# An antibody Fv against the lactose-specific IIa component

The surface this antibody covers is almost entirely helical, taking in the target's N-terminal stretch and helical segments further along its chain. The target is the lactose-specific IIa component of the phosphotransferase system (PTS) from Bacillota.

Target sequence: MICFQIISSSGAAKSSYIEAMRYARKFDFEKAEELIEEGKKEYLKAHEAHSELIYKETNGEKIDFSLILMHAEDQLMAADNFRLICEENISILKLVKDLK

Starting antibody: VH: QVQLVQSGAEVKKPGSSVKVSCKASGYTFTDYFIEWVRQAPGQGLEWMGIILTSRGLIDYNQRFKGRVTITADESTSTAYMELSSLRSEDTAVYYCARGARPYSLIPALWGQGTLVTVSS VL: DIVMTQTPLSLSVTPGQPASISCRSSQSLLESTGYNYLHWYLQKPGQSPQLLIYEADKRFSGVPDRFSGSGSGTDFTLKISRVEAEDVGVYYCMQGDWDHVTFGQGTKLEIK

A model of the two together, with the target as the first chain:
């Protein structure tokens, strides 16, 4: 279930970042920033759940390989990548707004 | 509005299978987990399993090992739960449920329930 | 599996009086970021369950403020400050942490 917790919080973060970019396209940067902060809170939950798995493995507990574990790792990475892309897109859109 | 509408009541014989449907409307189906919970007459709630429809990620309560299959059809926004090798103790109301927000694991929106009666 | 134990299993309350329901988990439900994976549901007679409290102490949208949740780790409490006739039903705590979801046994609330 910890893998599902990682997937859930990573997915929530990604969803918030995607919605933030949609509002930023409409130059609603206040709502976009609010959604980015919501995404960061959810990412922190995913990161902490993942850190717990790392702690168990480094203390000698064997962590079984599974497709669900691989998906959890992929989703965590995807969420952080979406944060970076979201922040860059918003910076670009602020420049676009200034040129209007 | 956001809804989960389940298929109608069924009467089944022991040893057969039942497949309950859960049709979603009013939201982006692929962004949400769907969970299945059952309730035997006069008893508490029992979690059966979960699916994230976009990736086909599935987990089951081990109590039902090998008897439950959860699937989803994105084109019809419908989730399914199939229970095989039915026994009289499988008589219950079966619920599907979805989280309040995308990717939430906390069931908040529930279907109306489907009574499955297994008569011996 | 995480075992969820509710007390009491049945409550009979005079309208307007408070009610309190306890839920104990066999393992800590506290996440390192400060969240508890503990939720409360009410199932009114003949209805599907409805979410009341999520993450131990957060009221779900539309839930009256007479409902409150508290506790952390292994011990949790649902309180109703003034019980009303519409509060009749069975209350369940639920955990959705490590292995898979488990529910408490339920607490039936009735009006005297």
């Amino acid at each position: 279930m910890i893998c599902f917790q990682i997937i859930s919080s990573s997915g929530a973060a990604k969803s918030s970042y995607i919605e933030a970019m949609r509002y930023a396209r409409k130059f609603d940067f206040e709502k976009a920033e609010e959604l980015i902060e919501e995404g960061k809170k959810e990412y922190l939950k995913a990161h902490e759940a993942h850190s717990e798995l790392i702690y168990k493995e480094t203390n000698g507990e064997k962590i079984d390989f599974s497709l669900i574990l691989m998906h959890a790792e992929d989703q965590l990475m995807a969420a952080d990548n979406f944060r970076l892309i979201c922040e860059e897109n918003i910076s670009i859109l602020k420049l676009v707004k200034d040129l209007k | 509005q956001v809804q989960l509408v389940q298929s109608g009541a069924e009467v089944k014989k022991p040893g057969s299978s039942v497949k309950v449907s859960c049709k979603a409307s009013g939201y982006t189906f692929t962004d949400y987990f769907i969970e299945w919970v059952r309730q035997a007459p006069g008893q508490g709630l029992e979690w059966m399993g979960i699916i994230l429809t976009s990736r086909g990620l599935i987990d089951y309560n081990q109590r039902f090992k090998g008897r439950v299959t959860i699937t989803a059809d994105e084109s019809t926004s419908t989730a399914y739960m199939e229970l095989s090798s039915l026994r009289s103790e499988d008589t219950a109301v079966y619920y599907c449920a979805r989280g309040a927000r995308p990717y939430s694991l906390i069931p908040a929106l529930w279907g109306q329930g489907t009574l499955v009666t297994v008569s011996s | 599996d995480i075992v969820m134990t509710q007390t009491p299993l049945s409550l009979s309350v005079t309208p307007g009086q408070p009610a309190s329901i306890s839920c104990r988990s066999s393992q800590s439900l506290l996440e390192s970021t400060g969240y508890n994976y503990l939720h409360w549901y009410l199932q009114k007679p003949g209805q599907s369950p409805q979410l009341l409290i999520y993450e131990a102490d957060k009221r779900f949208s539309g839930v009256p403020d007479r409902f409150s949740g508290s506790g952390s780790g292994t011990d949790f409490t649902l309180k109703i400050s003034r019980v009303e006739a519409e509060d009749v039903g069975v209350y369940y705590c639920m955990q959705g942490d490590w292995d898979h979801v488990t529910f408490g046994q339920g607490t039936k609330l009735e009006i005297k």

All structures and binding outcomes here are computed, not measured. Antibody residues are labelled heavy or light and numbered sequentially along each chain. Each design is made from, and compared with, the best one so far, called the template.

## Design 1

Q: Light Thr33, in CDR-L1, rests against target Leu44 and Glu48. Does mutating threonine 33 to alanine make the association less stable?

A: No, predicted stability is about the same, and the template stays. Alanine still meets Glu48 but loses Leu44, suggesting that the latter contact adds little.

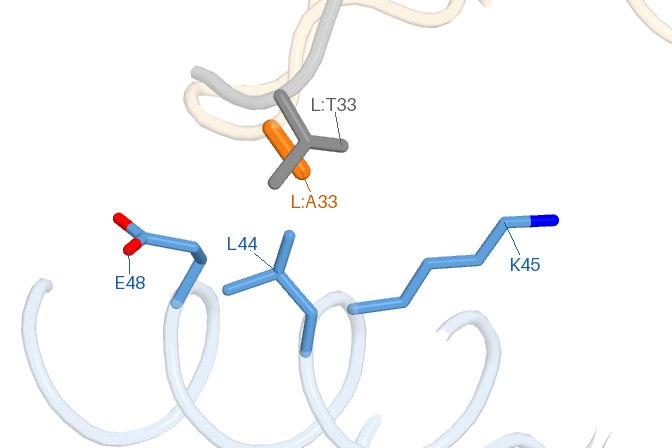
Light threonine 33 to alanine, with the old side chain gray, the new one orange, and target Leu44, Lys45 and Glu48 blue. Dashes in these pictures mark polar contacts in a single prediction; the text goes by what most predictions agree on, which may be fewer bonds.

## Design 2

Q: Heavy Leu105, in CDR-H3, lies against target Ser8. How does binding shift, if at all, with leucine 105 to phenylalanine?

A: Predicted binding shifts sharply downward, and the mutation is dropped. The antibody cannot be placed reliably on the target, so its new contacts are unknown. A rigid ring may be too bulky this close to the helix.

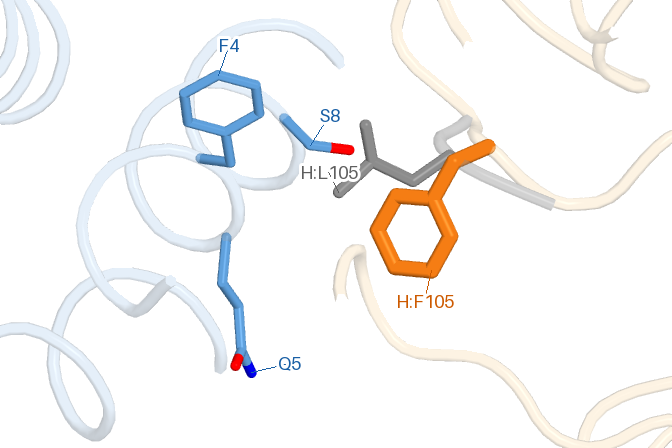
Heavy leucine 105 to phenylalanine, with target Phe4, Gln5 and Ser8.

## Design 3

Q: Light Tyr37, in CDR-L1, contacts target Gln5. True or false: tyrosine 37 to tryptophan would boost affinity.

A: False; predicted affinity stays level, and tyrosine remains. Tryptophan also meets Gln5, while heavy Leu57 loses touch with target Ile7. Either aromatic side chain seems to serve.

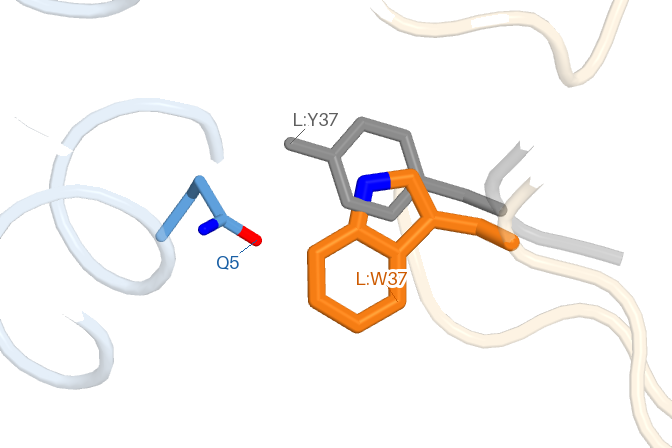
Light tyrosine 37 to tryptophan, with target Gln5.

## Design 4

Q: Light Tyr35, in CDR-L1, leans on target Lys45. Does tyrosine 35 to tryptophan make the complex less stable?

A: No, modelled stability is much the same, so the template is unchanged. Tryptophan keeps the contact, and light Tyr37 gains a hydrogen bond to target Gln5. Both rings can probably cover the lysine's hydrocarbon stem.

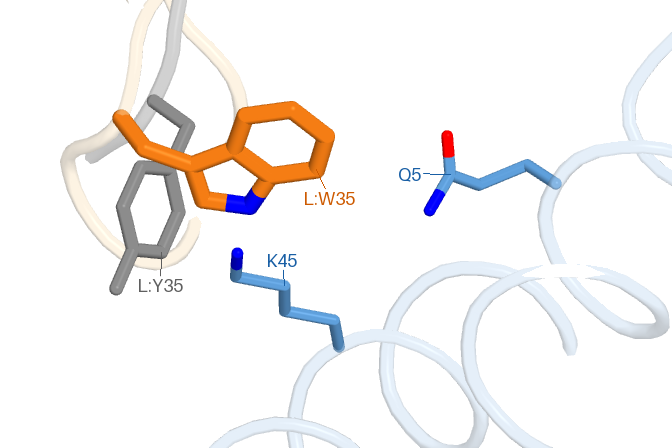
Light tyrosine 35 to tryptophan, with target Gln5 and Lys45.

## Design 5

Q: Heavy Asp59, in CDR-H2, sits against target Phe4. How, if at all, does aspartate 59 to glycine shift binding?

A: Predicted binding doesn't appreciably shift, and aspartate stays. Glycine makes no lasting contact with the target, which implies that the aspartate contributes little here.

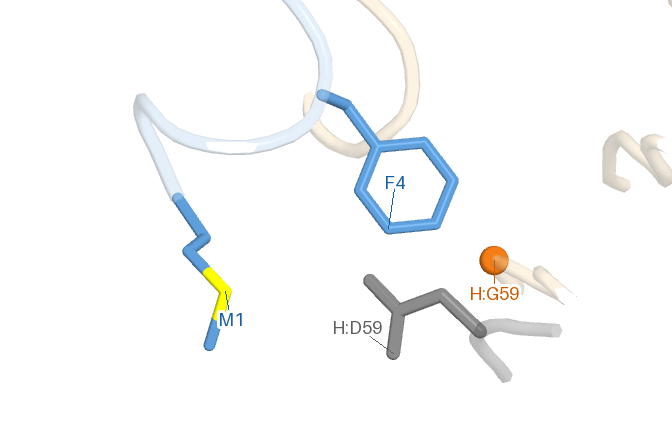
Heavy aspartate 59 to glycine, with target Met1 and Phe4.

## Design 6

Q: Light Glu31, in CDR-L1, has no consistent contact with the target. True or false: glutamate 31 to arginine would raise affinity.

A: True, predicted affinity goes up, and this becomes the template. Arginine reaches target Glu48, to which light Ser32 adds a backbone hydrogen bond. Heavy Asp59 now meets target Met1, and heavy Phe33 replaces heavy Leu57 against target Ile7. Exchanging a negative charge for a positive one near Glu48 probably relieves repulsion.

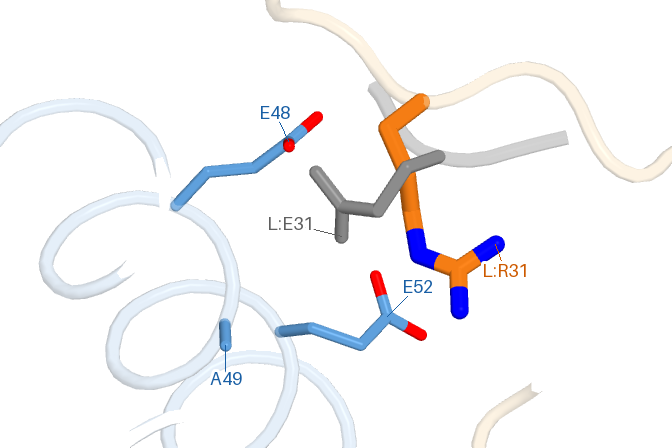
Light glutamate 31 to arginine, with target Glu48, Ala49 and Glu52.

## Design 7

Q: Heavy Tyr103, in CDR-H3, covers target Ile7, Ser8 and Gly11, and its backbone hydrogen-bonds to Ser8. Does tyrosine 103 to asparagine destabilize the association?

A: No, computed stability is about the same, and tyrosine is retained. Asparagine loses Ile7 but keeps the other contacts, including the backbone bond. These appear to suffice in this template.

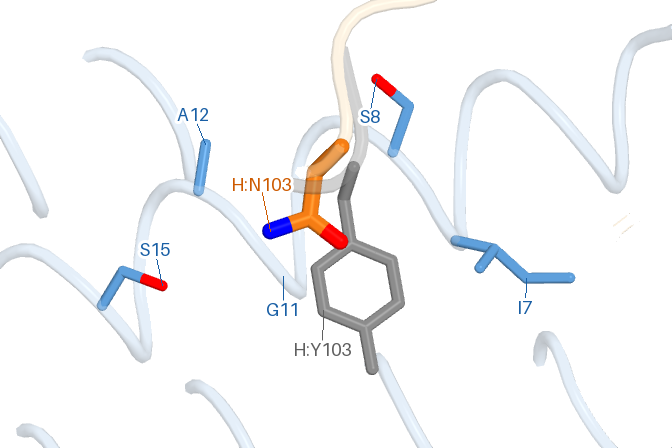
Heavy tyrosine 103 to asparagine, with target Ile7, Ser8, Gly11, Ala12 and Ser15.

## Design 8

Q: Light His100, in CDR-L3, only grazes target Met1. Can you tell how binding shifts, if at all, with histidine 100 to tyrosine?

A: No real shift is predicted, and the template stands. Tyrosine is just as marginal against Met1, so the position may be too peripheral for this exchange to matter.

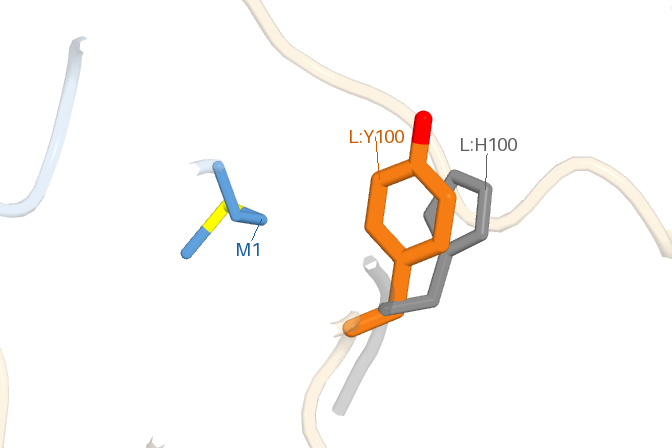
Light histidine 100 to tyrosine, with target Met1.

## Design 9

Q: Light Thr33 touches target Leu44 and Glu48, and now hydrogen-bonds to Glu48 through both backbone and side chain. True or false: threonine 33 to lysine would boost affinity.

A: False; expected affinity stays level, and threonine remains. Lysine merely brushes Glu48, and light Arg31 loses its contact with that residue. The added positive charge may offset the lost contacts, or, as the alanine design suggests, threonine may contribute little.

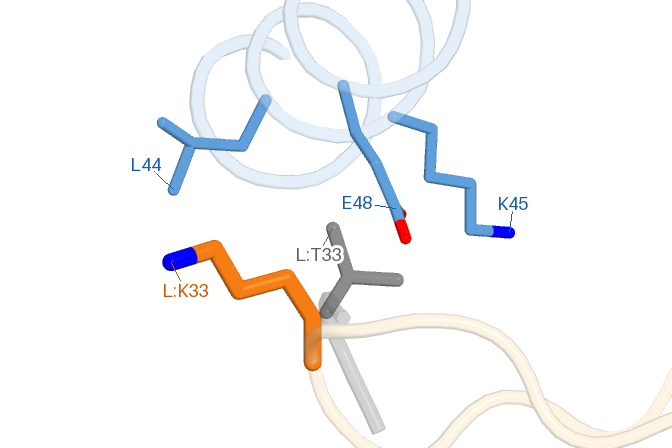
Light threonine 33 to lysine, with target Leu44, Lys45 and Glu48.

## Design 10

Q: Heavy Leu57, in CDR-H2, nestles against target Leu67, Ile68 and His71, while light Gly96, in CDR-L3, skims target Gln5. Do heavy leucine 57 to phenylalanine and light glycine 96 to asparagine together make the association less stable?

A: No, it is predicted to become more stable, and both mutations enter the template. Phenylalanine meets the same three residues, asparagine still hardly reaches Gln5, and heavy Phe33 loses target Ile7. The ring may cover this largely hydrophobic patch more fully, but neither mutation is tested alone, so neither can take the credit.

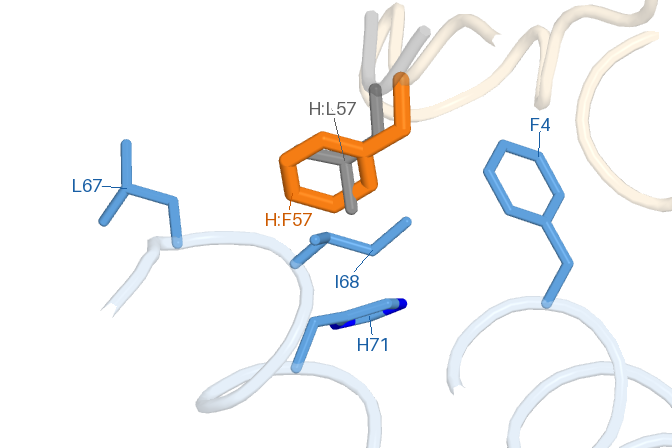
Heavy leucine 57 to phenylalanine, with target Phe4, Leu67, Ile68 and His71.

## Design 11

Q: Heavy Arg55, in CDR-H2, lies against target His71 and hydrogen-bonds to it. Heavy Tyr103 covers target Ser8 and Gly11, with its backbone bonded to Ser8. How does binding shift, if at all, with arginine 55 to histidine plus tyrosine 103 to histidine?

A: Modelled binding stays about where it is, and neither mutation is kept. Heavy His55 touches target His71 without the hydrogen bond, while heavy His103 preserves the tyrosine's contacts. The lost bond seems dispensable, although the two mutations could offset each other.

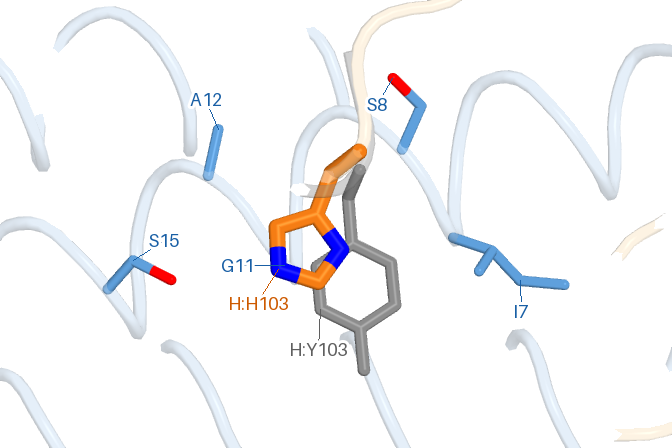
Heavy tyrosine 103 to histidine, with target Ile7, Ser8, Gly11, Ala12 and Ser15.

## Design 12

Q: Heavy Tyr103 still rests on target Ser8 and Gly11 and makes its backbone bond. True or false: tyrosine 103 to glycine would increase affinity.

A: False; predicted affinity goes down, so tyrosine stays. The backbone bond to Ser8 survives, but the packing against both residues disappears. Glycine probably leaves the helix surface uncovered and may also loosen the loop.

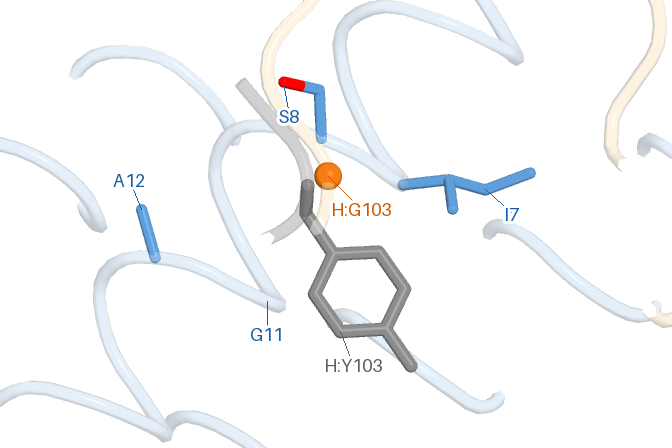
Heavy tyrosine 103 to glycine, with target Ile7, Ser8, Gly11 and Ala12.

## Design 13

Q: Heavy Ile58, in CDR-H2, makes only glancing contact with target Phe4. Does isoleucine 58 to alanine make the complex less stable?

A: No, the modelled complex becomes more stable, and this is the new template. Alanine's contact with Phe4 is equally faint, so the contacts do not explain the gain. A smaller side chain might let the loop settle more comfortably.

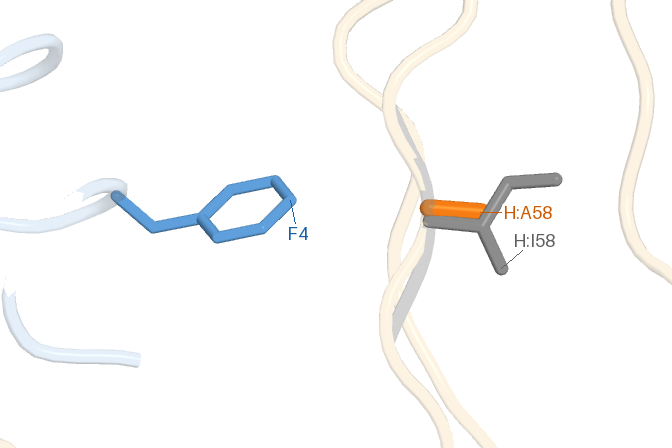
Heavy isoleucine 58 to alanine, with target Phe4.

## Design 14

Q: Heavy Ser104, in CDR-H3, scarcely reaches target Ser8. Which way, if any, does serine 104 to threonine shift binding?

A: Predicted binding is essentially unmoved, and serine remains. Threonine also just brushes Ser8, so its extra methyl group apparently neither helps nor hinders.

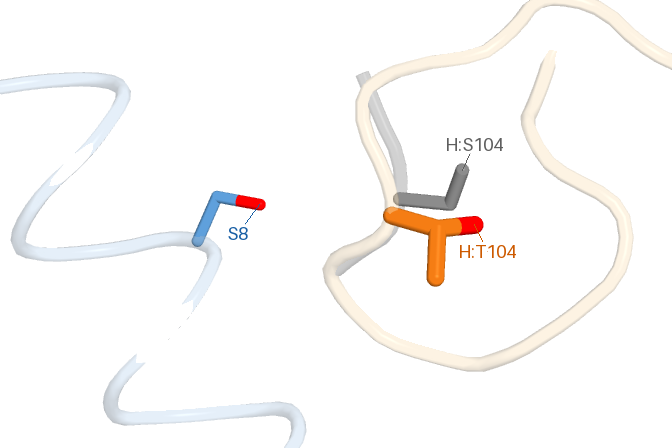
Heavy serine 104 to threonine, with target Ser8.

## Design 15

Q: Heavy Phe33, in CDR-H1, presses against target Phe4 and Ser8. True or false: phenylalanine 33 to tyrosine would boost affinity.

A: False; computed affinity goes down, and phenylalanine stays. Tyrosine keeps both contacts and adds a hydrogen bond to the Phe4 backbone, but heavy Leu52 loses target Ile7. Burying a hydroxyl and disturbing nearby packing may cost more than the bond returns.

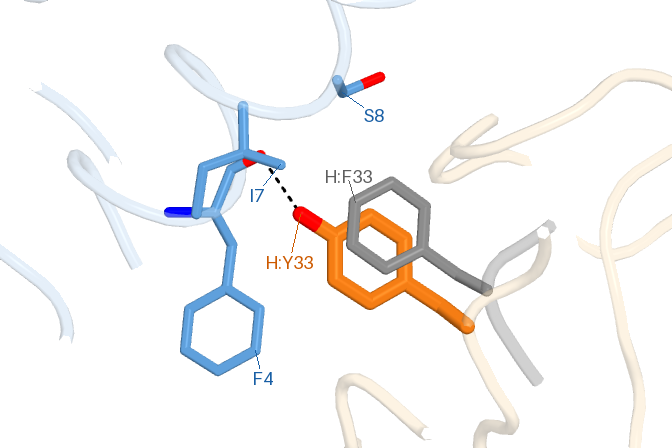
Heavy phenylalanine 33 to tyrosine, with target Phe4, Ile7 and Ser8.

## Design 16

Q: In the current template, heavy Tyr103 contacts target Ser8 and Gly11, with a backbone bond to Ser8. Does tyrosine 103 to asparagine make this association less stable?

A: Yes, it is predicted to become less stable, and the template holds. Asparagine keeps those contacts, and heavy Trp47 gains one with target Met1, so the contacts offer no clear cause. The same mutation is neutral in design 7, suggesting that the ring's value depends on the rest of the antibody.

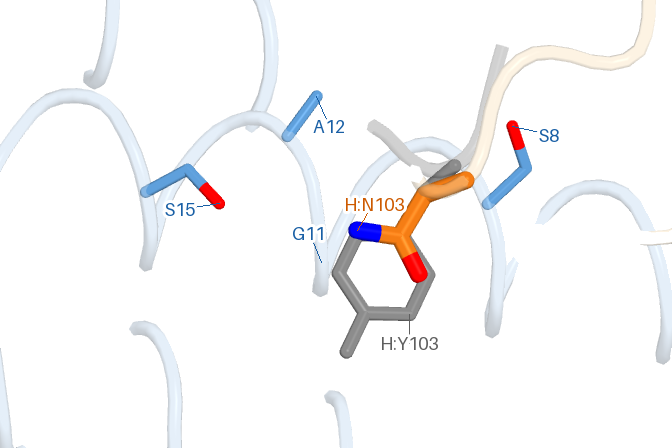
Heavy tyrosine 103 to asparagine, with target Ser8, Gly11, Ala12 and Ser15.

## What this target wants from a binder

The best overall is design 13, which has a confidently modelled interface and is predicted to bind far better than the start. It carries light glutamate 31 to arginine, light glycine 96 to asparagine, heavy leucine 57 to phenylalanine and heavy isoleucine 58 to alanine.

Final antibody: VH: QVQLVQSGAEVKKPGSSVKVSCKASGYTFTDYFIEWVRQAPGQGLEWMGIILTSRGFADYNQRFKGRVTITADESTSTAYMELSSLRSEDTAVYYCARGARPYSLIPALWGQGTLVTVSS VL: DIVMTQTPLSLSVTPGQPASISCRSSQSLLRSTGYNYLHWYLQKPGQSPQLLIYEADKRFSGVPDRFSGSGSGTDFTLKISRVEAEDVGVYYCMQNDWDHVTFGQGTKLEIK

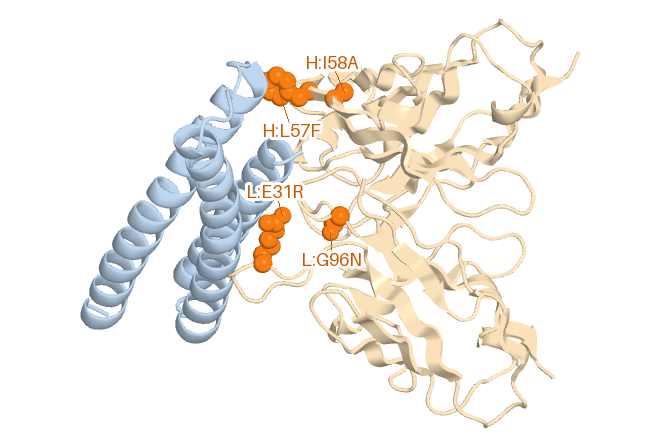
The whole final complex, with the target pale blue, the antibody pale orange, and side chains that differ from the start as orange spheres.

Along the target's first helix, from Phe4 to Gly11, the predictions favor well-fitted hydrophobic and aromatic side chains: phenylalanine at heavy 33, leucine at heavy 105, and a ring at heavy 103, whose backbone bonds to target Ser8. Light Trp98, never varied, adds a backbone bond to target Ile2 and reaches target Gln5, Glu48, Ala49 and Glu52.

Near target Glu48, they favor arginine over glutamate at light 31, alongside hydrogen bonds from light Ser32. At target Leu67, Ile68 and His71, they favor heavy Phe57, tested only together with light Asn96, and a small neighbor at heavy 58. Two modelled salt bridges, both untested, join heavy Arg101 to target Glu38 and light Glu55 to target Lys45.

The predictions show no benefit from larger rings at light 35 or 37. They disfavor tyrosine at heavy 33, glycine at heavy 103, asparagine there in the final template, and above all phenylalanine at heavy 105.